User: The target is a STAS/SEC14 domain-containing protein from Roseivirga pacifica: MKLYCYLQLKPIKQVKFVSPIGEQIKAIDPSIIQFEADNQSDLYHLKRGVEFIEESGIILLHLDALPNEKIGPLSKLLETIRRHKKSVSVIWEGEHDMLSKTISMLNPQKEYQLNKIDWEEVKNAFAASL

The starting design is a 68-residue minibinder: GLSEEKQKLYNKIKEELKILPQEDYDNLLKGFEKMLESIDDLEVAKQRYDYYVKIINTMAKYYAKKAQ

In silico complex, binder last:
Amino acid sequence: MKLYCYLQLKPIKQVKFVSPIGEQIKAIDPSIIQFEADNQSDLYHLKRGVEFIEESGIILLHLDALPNEKIGPLSKLLETIRRHKKSVSVIWEGEHDMLSKTISMLNPQKEYQLNKIDWEEVKNAFAASL
Amino acid sequence: GLSEEKQKLYNKIKEELKILPQEDYDNLLKGFEKMLESIDDLEVAKQRYDYYVKIINTMAKYYAKKAQ
């Protein structure tokens, strides 16, 4: 399975409803599953996120974080990626010191800033996945 | 409990949840109700409702794909 995972670390009033790149992800490959969560998401919803990660071969992880927000229950998703040694590439929107340390432990293939994504590289990475 | 406007959101999410298996229905409904009780701002509650609808549709799409 091909997964785009949009995670927000924000106060609930600041959580975006729509991913800023969701349409571009769909344009690259409409078979990519788009999963969204935030640091205030329901534990049951996150349980399904764990299953999506476990069944995925390649994950594009989009992190949209305010610097002082807690990772909270989203750590379950990140730990699942680490434990299963999933192939992950990361898109950064914002800066967050603790999250950056956690992400470094995942050994990401590529890391992008939101406005500097190499879309051909992303498309090719998903196309090479089986 | 819930205000009239929040009760409308609760009733709407119950209809959306019907496309999911019973376990997902029960647990997501409980999570949604707790969210409504914790949020005073109705516009925020409506935004979280729309977010839950996206979650429900993603799960339904995933289950439909697995059944094939």

How does it sit on the target?

Advisor: Every structure and outcome here is computed rather than measured. The binder's second helix lies against target Tyr44 and forms salt bridges with target Lys47 and Arg48. Its third helix runs from target Ile12 and Lys13, past Asp38, Glu36 and Phe17, to Phe52 and Glu55. Each mutant is built on and compared with the template, the best design so far.

User: Does swapping tyrosine 51 to leucine make the binder less effective?

Advisor: No, it is predicted to be more effective, and becomes the template. On the third helix, Tyr51 packs against target Glu36 and Ala37 and hydrogen-bonds to the latter's backbone. Leucine only grazes target Glu36 and Asp38, so the contacts don't explain the gain.

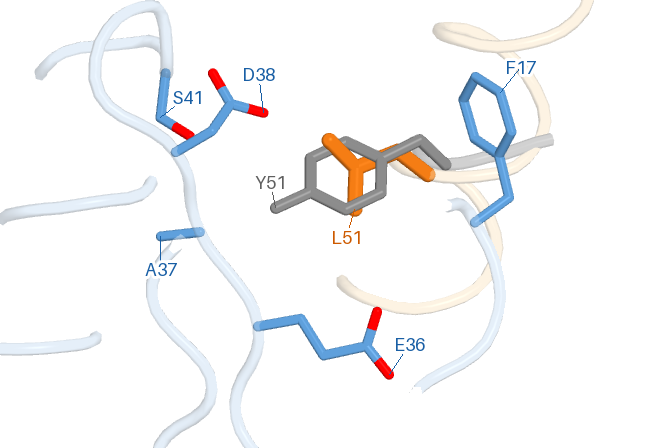
Tyrosine 51 (gray) to leucine (orange), with target residues in blue, including Glu36, Ala37 and Asp38. In every panel, a dashed line is a polar contact in that particular model; some don't hold up in repeat predictions, and the text doesn't count them.

User: Say whether isoleucine 55 to glutamate raises binding.

Advisor: It doesn't; it lowers predicted binding. Either side chain reaches from the third helix to target His45, but binder Tyr62 loses its packing against target Glu55. Partly burying a charge at position 55 may be costly.

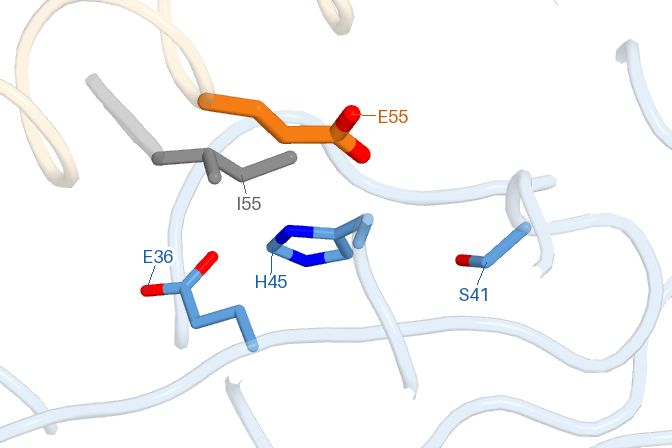
Isoleucine 55 to glutamate, with target Glu36, Ser41 and His45.

User: How would lysine 54 to leucine change the interaction?

Advisor: It likely wouldn't change it, by prediction. Lys54, on the third helix, forms a salt bridge with target Glu36, rests against target Phe17 and hydrogen-bonds to its backbone. Leucine keeps only the Phe17 packing, where its hydrophobicity may offset the lost bonds. Lysine stays.

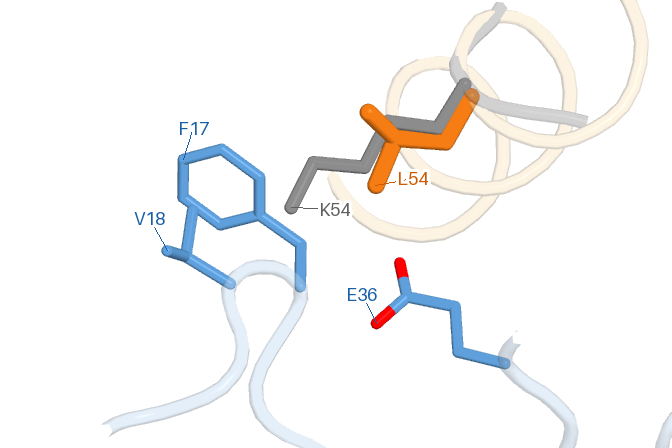
Lysine 54 to leucine, with target Phe17, Val18 and Glu36.

User: Is the effect of arginine 48 to phenylalanine on affinity positive, negative, or null?

Advisor: Strongly negative in the prediction. Binder Arg48, on the third helix, meets three target residues: it lies against Ile12, pairs with Asp38 and hydrogen-bonds to the Gln40 backbone. Phenylalanine can supply neither polar link, which may be why the mutant cannot be placed reliably.

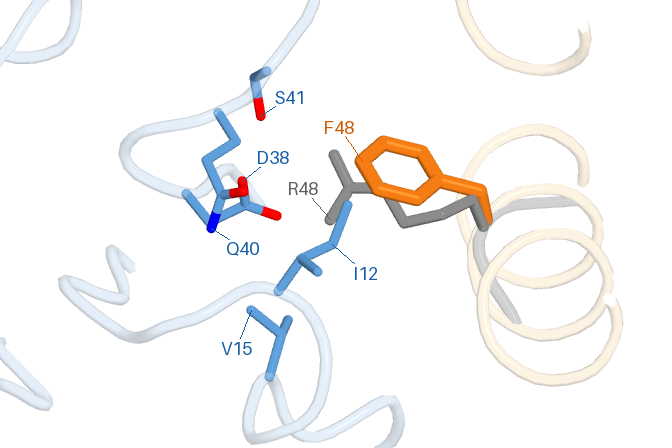
Arginine 48 to phenylalanine, overlaid on the template's pose near target Ile12, Asp38 and Gln40.

User: Does tyrosine 62 to arginine render the binder less effective?

Advisor: Yes, less effective as modelled. Late in the third helix, Tyr62 touches target Met1, Phe52 and Glu55, hydrogen-bonding to the last. Arginine keeps Met1 and forms a salt bridge with Glu55 but leaves Phe52, suggesting that the aromatic ring matters. Contacts around target Tyr44 also rearrange.

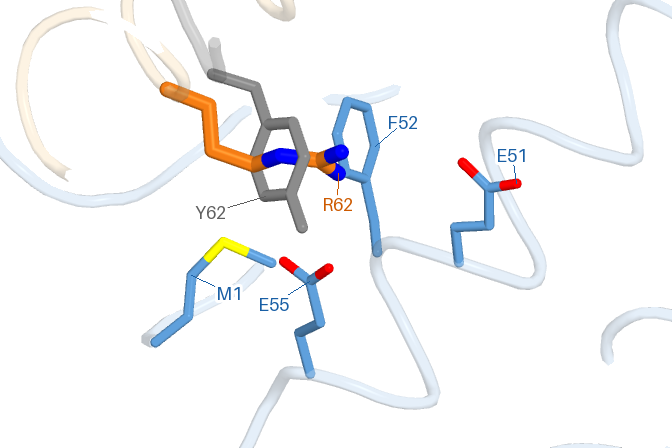
Tyrosine 62 to arginine, with target Met1, Phe52 and Glu55.

User: Say whether lysine 54 to isoleucine raises binding.

Advisor: It doesn't; computed binding falls. Like leucine, isoleucine stays against target Phe17 and gives up both polar links. The contacts don't distinguish the two, though isoleucine's branching near the backbone may suit the helix less well.

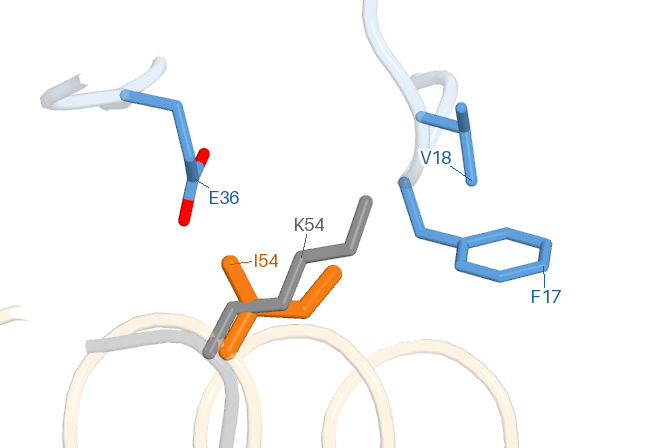
Lysine 54 to isoleucine, with target Phe17, Val18 and Glu36.

User: How would lysine 54 to tyrosine change the interaction?

Advisor: It would be expected to weaken it. Tyrosine trades the salt bridge with target Glu36 for a hydrogen bond and packing, and leaves target Phe17. Binder Thr58 and Tyr62 also lose packing, so the bulky ring may shift the helix.

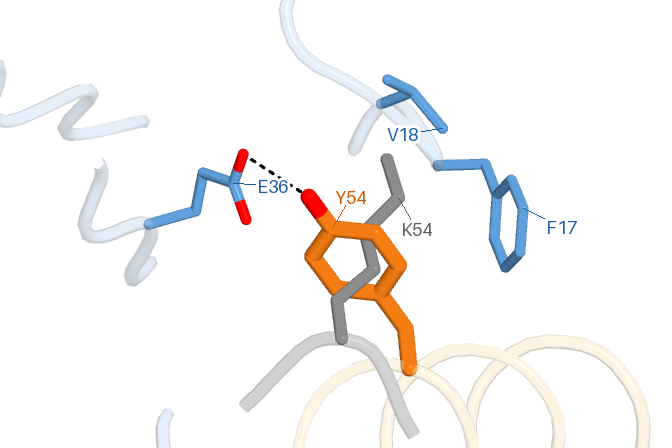
Lysine 54 to tyrosine, with target Phe17, Val18 and Glu36.

User: Is the joint effect of aspartate 41 to glutamine and leucine 51 to tyrosine positive, negative, or null?

Advisor: Negative, with a large predicted loss and no dependable placement. Asp41, in a binder loop, forms a salt bridge with target Lys13 that neutral glutamine cannot make, while tyrosine undoes the earlier favorable swap near target Glu36. How much of the drop belongs to each is unclear.

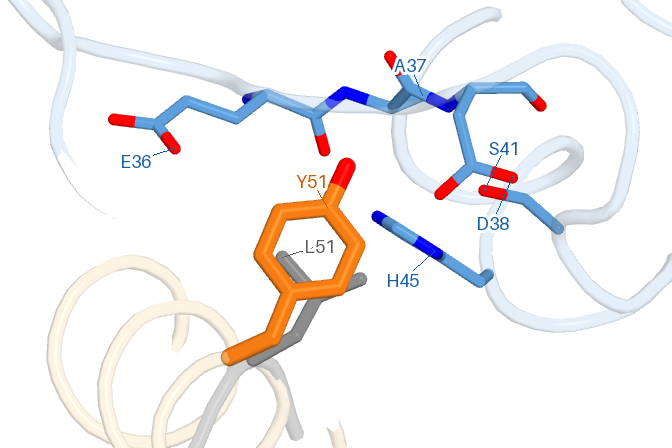
Leucine 51 to tyrosine, with target Glu36, Ala37 and Asp38.

User: Does arginine 48 to methionine make the binder less effective?

Advisor: Yes, far less, according to the prediction, which finds no convincing binding position. Methionine is long and flexible but cannot replace the bonds to target Asp38 and Gln40. Together with phenylalanine, it suggests that hydrophobic bulk is no substitute for arginine's charged tip.

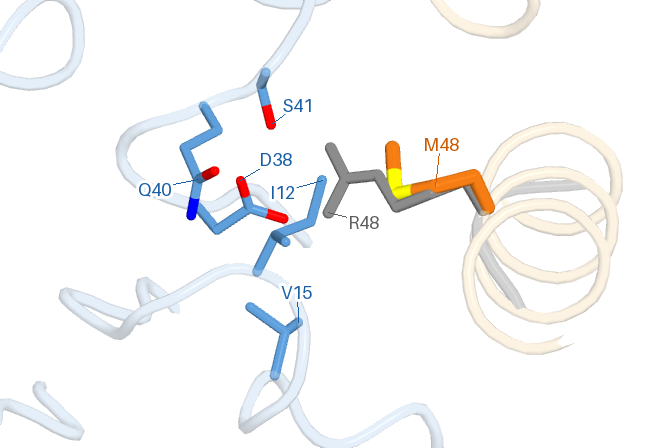
Arginine 48 to methionine, overlaid on the template's pose near target Ile12, Asp38 and Gln40.

User: Say whether asparagine 27 to glycine with lysine 65 to glutamine raises binding.

Advisor: It does in the prediction, and both enter the template. On the second helix, Gly27 gives up most of asparagine's contact with target Tyr44; binder Asp24 also leaves that ring, while binder Lys30 meets it. On the third, Gln65 keeps lysine's hydrogen bond to the target Ser31 backbone and adds packing against target Ile33. That may help, but neither swap can be credited alone.

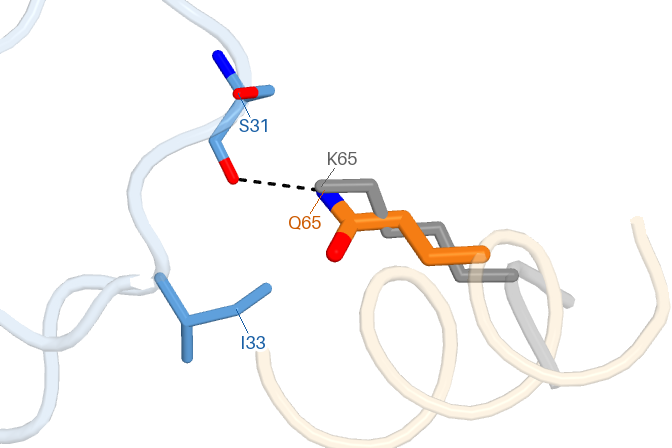
Lysine 65 to glutamine, with target Ser31 and Ile33.

User: How would leucine 28 to lysine with glutamine 65 to asparagine change the interaction?

Advisor: It would greatly weaken it, as modelled. Leu28, on the second helix, rests against target Tyr44, whereas lysine puts a positive charge beside target Arg48. The shorter Asn65 loses target Ser31 and Ile33, and binder Lys61 loses target Pro30 and Ile33. Repulsion and reduced reach could both contribute.

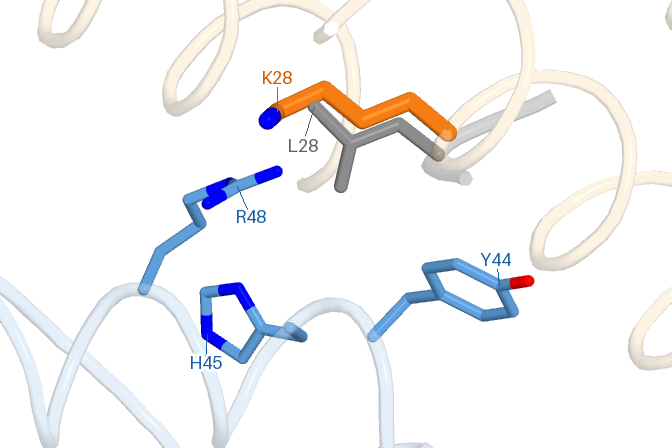
Leucine 28 to lysine, with target Tyr44, His45 and Arg48.

User: Is the effect of lysine 34 to methionine on affinity positive, negative, or null?

Advisor: Essentially null in the prediction, so the template stands. Either side chain only brushes target Tyr44 from the second helix, apparently leaving little to gain or lose.

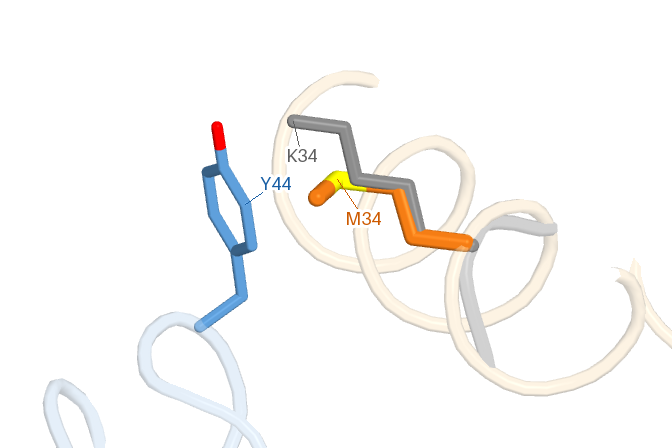
Lysine 34 to methionine, with target Tyr44.

User: Does methionine 35 to asparagine render the binder less effective?

Advisor: No, it is computed to be more effective, and this mutant becomes the template. Met35, on the second helix, has no consistent target contact, while asparagine lightly meets target Gln40 and Asp42, polar neighbors that may suit it. Binder Glu23 and Asp24 gain contacts with target Tyr44, although some packing is lost elsewhere, so the benefit could be indirect.

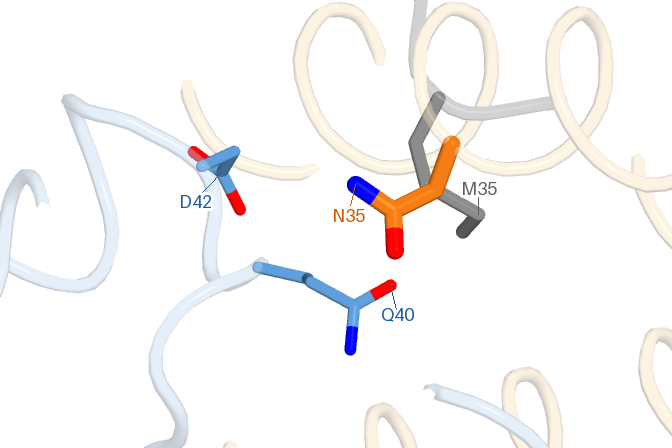
Methionine 35 to asparagine, with target Gln40 and Asp42.

User: Say whether lysine 66 to arginine raises binding.

Advisor: It doesn't; predicted binding is about flat, and lysine stays. Both offer a positive charge at the end of the third helix, and here both only skim target Glu55.

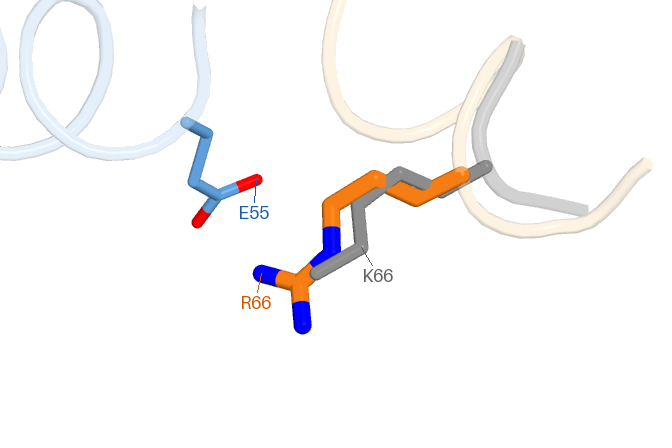
Lysine 66 to arginine, with target Glu55.

User: How would methionine 59 to tyrosine change the interaction?

Advisor: It would be expected to strengthen it, and the swap joins the template. Met59, on the third helix, lies against target Arg48. Tyrosine keeps that contact, adds target His45 and Phe52, and hydrogen-bonds to His45, which binder Leu28 no longer packs against. A ring with a polar tip seems to fit this partly aromatic, partly polar patch.

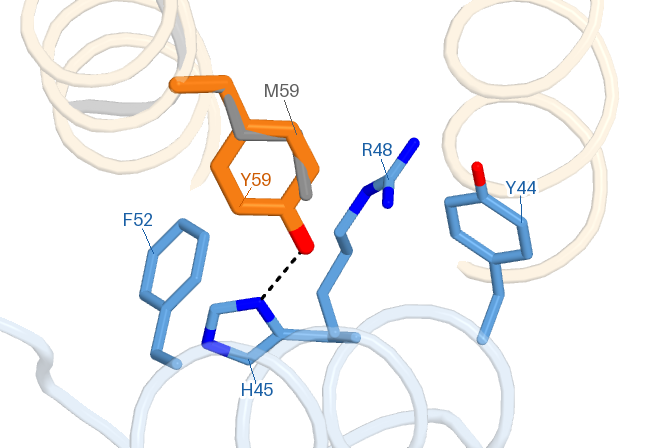
Methionine 59 to tyrosine, with target His45, Arg48 and Phe52.

User: Is the effect of aspartate 41 to serine on affinity positive, negative, or null?

Advisor: Roughly null as computed, so aspartate stays. In this template Asp41 only grazes target Lys13, and serine has no lasting contact, so little appears to be sacrificed.

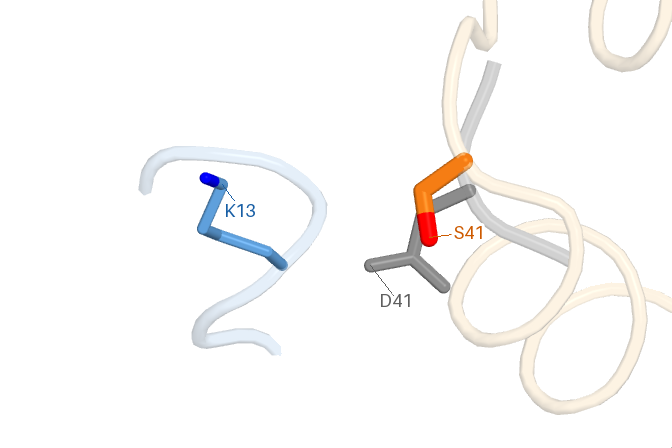
Aspartate 41 to serine, with target Lys13.

User: Does leucine 51 to isoleucine make the binder less effective?

Advisor: No; it is predicted to be about equally effective, and leucine stays. Isoleucine sits more closely against target Phe17 but gives up faint contacts with target Glu36 and Asp38, perhaps an even trade.

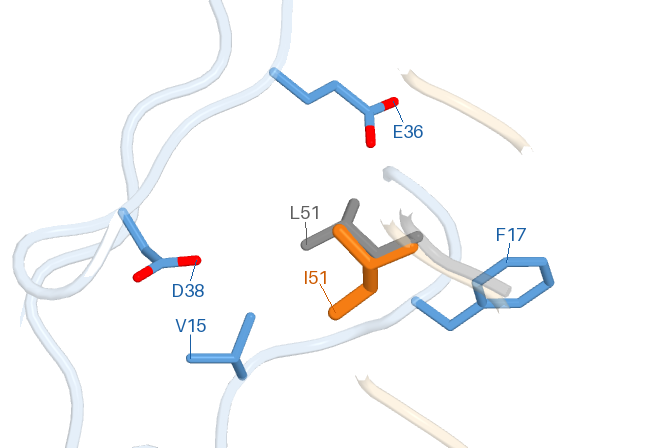
Leucine 51 to isoleucine, with target Phe17, Glu36 and Asp38.

User: Which design is best overall?

Advisor: The one carrying Gly27, Asn35, Leu51, Tyr59 and Gln65, which is predicted to bind far better than the start: GLSEEKQKLYNKIKEELKILPQEDYDGLLKGFEKNLESIDDLEVAKQRYDLYVKIINTYAKYYAQKAQ

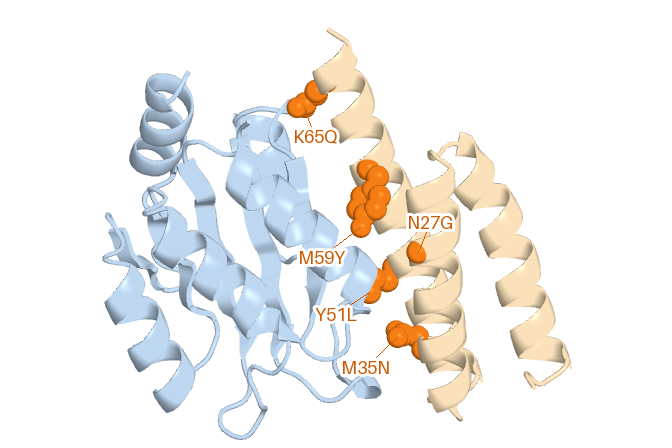
The final complex, with the target pale blue, the binder pale orange and the changed side chains as orange spheres.

User: What does this target want from a binder?

Advisor: The predictions favor a third helix with arginine at 48 for target Asp38 and Gln40, and tyrosines at 59 and 62 around target Phe52. They prefer leucine or isoleucine at binder position 51, lysine or leucine at 54 beside target Phe17, and isoleucine over glutamate at 55. On the second helix, Asp24 and Leu28 hold target Tyr44, and polar Asn35 is favored over methionine. Binder Gly27 and Gln65 are supported only as a pair, while positions 34, 41 and 66 tolerate the single swaps tried.

They argue against hydrophobic replacements for binder Arg48, tyrosine at 51, isoleucine or tyrosine at 54, and arginine at 62. A positive charge near target Arg48 and a shorter side chain at binder position 65 are also disfavored, at least together.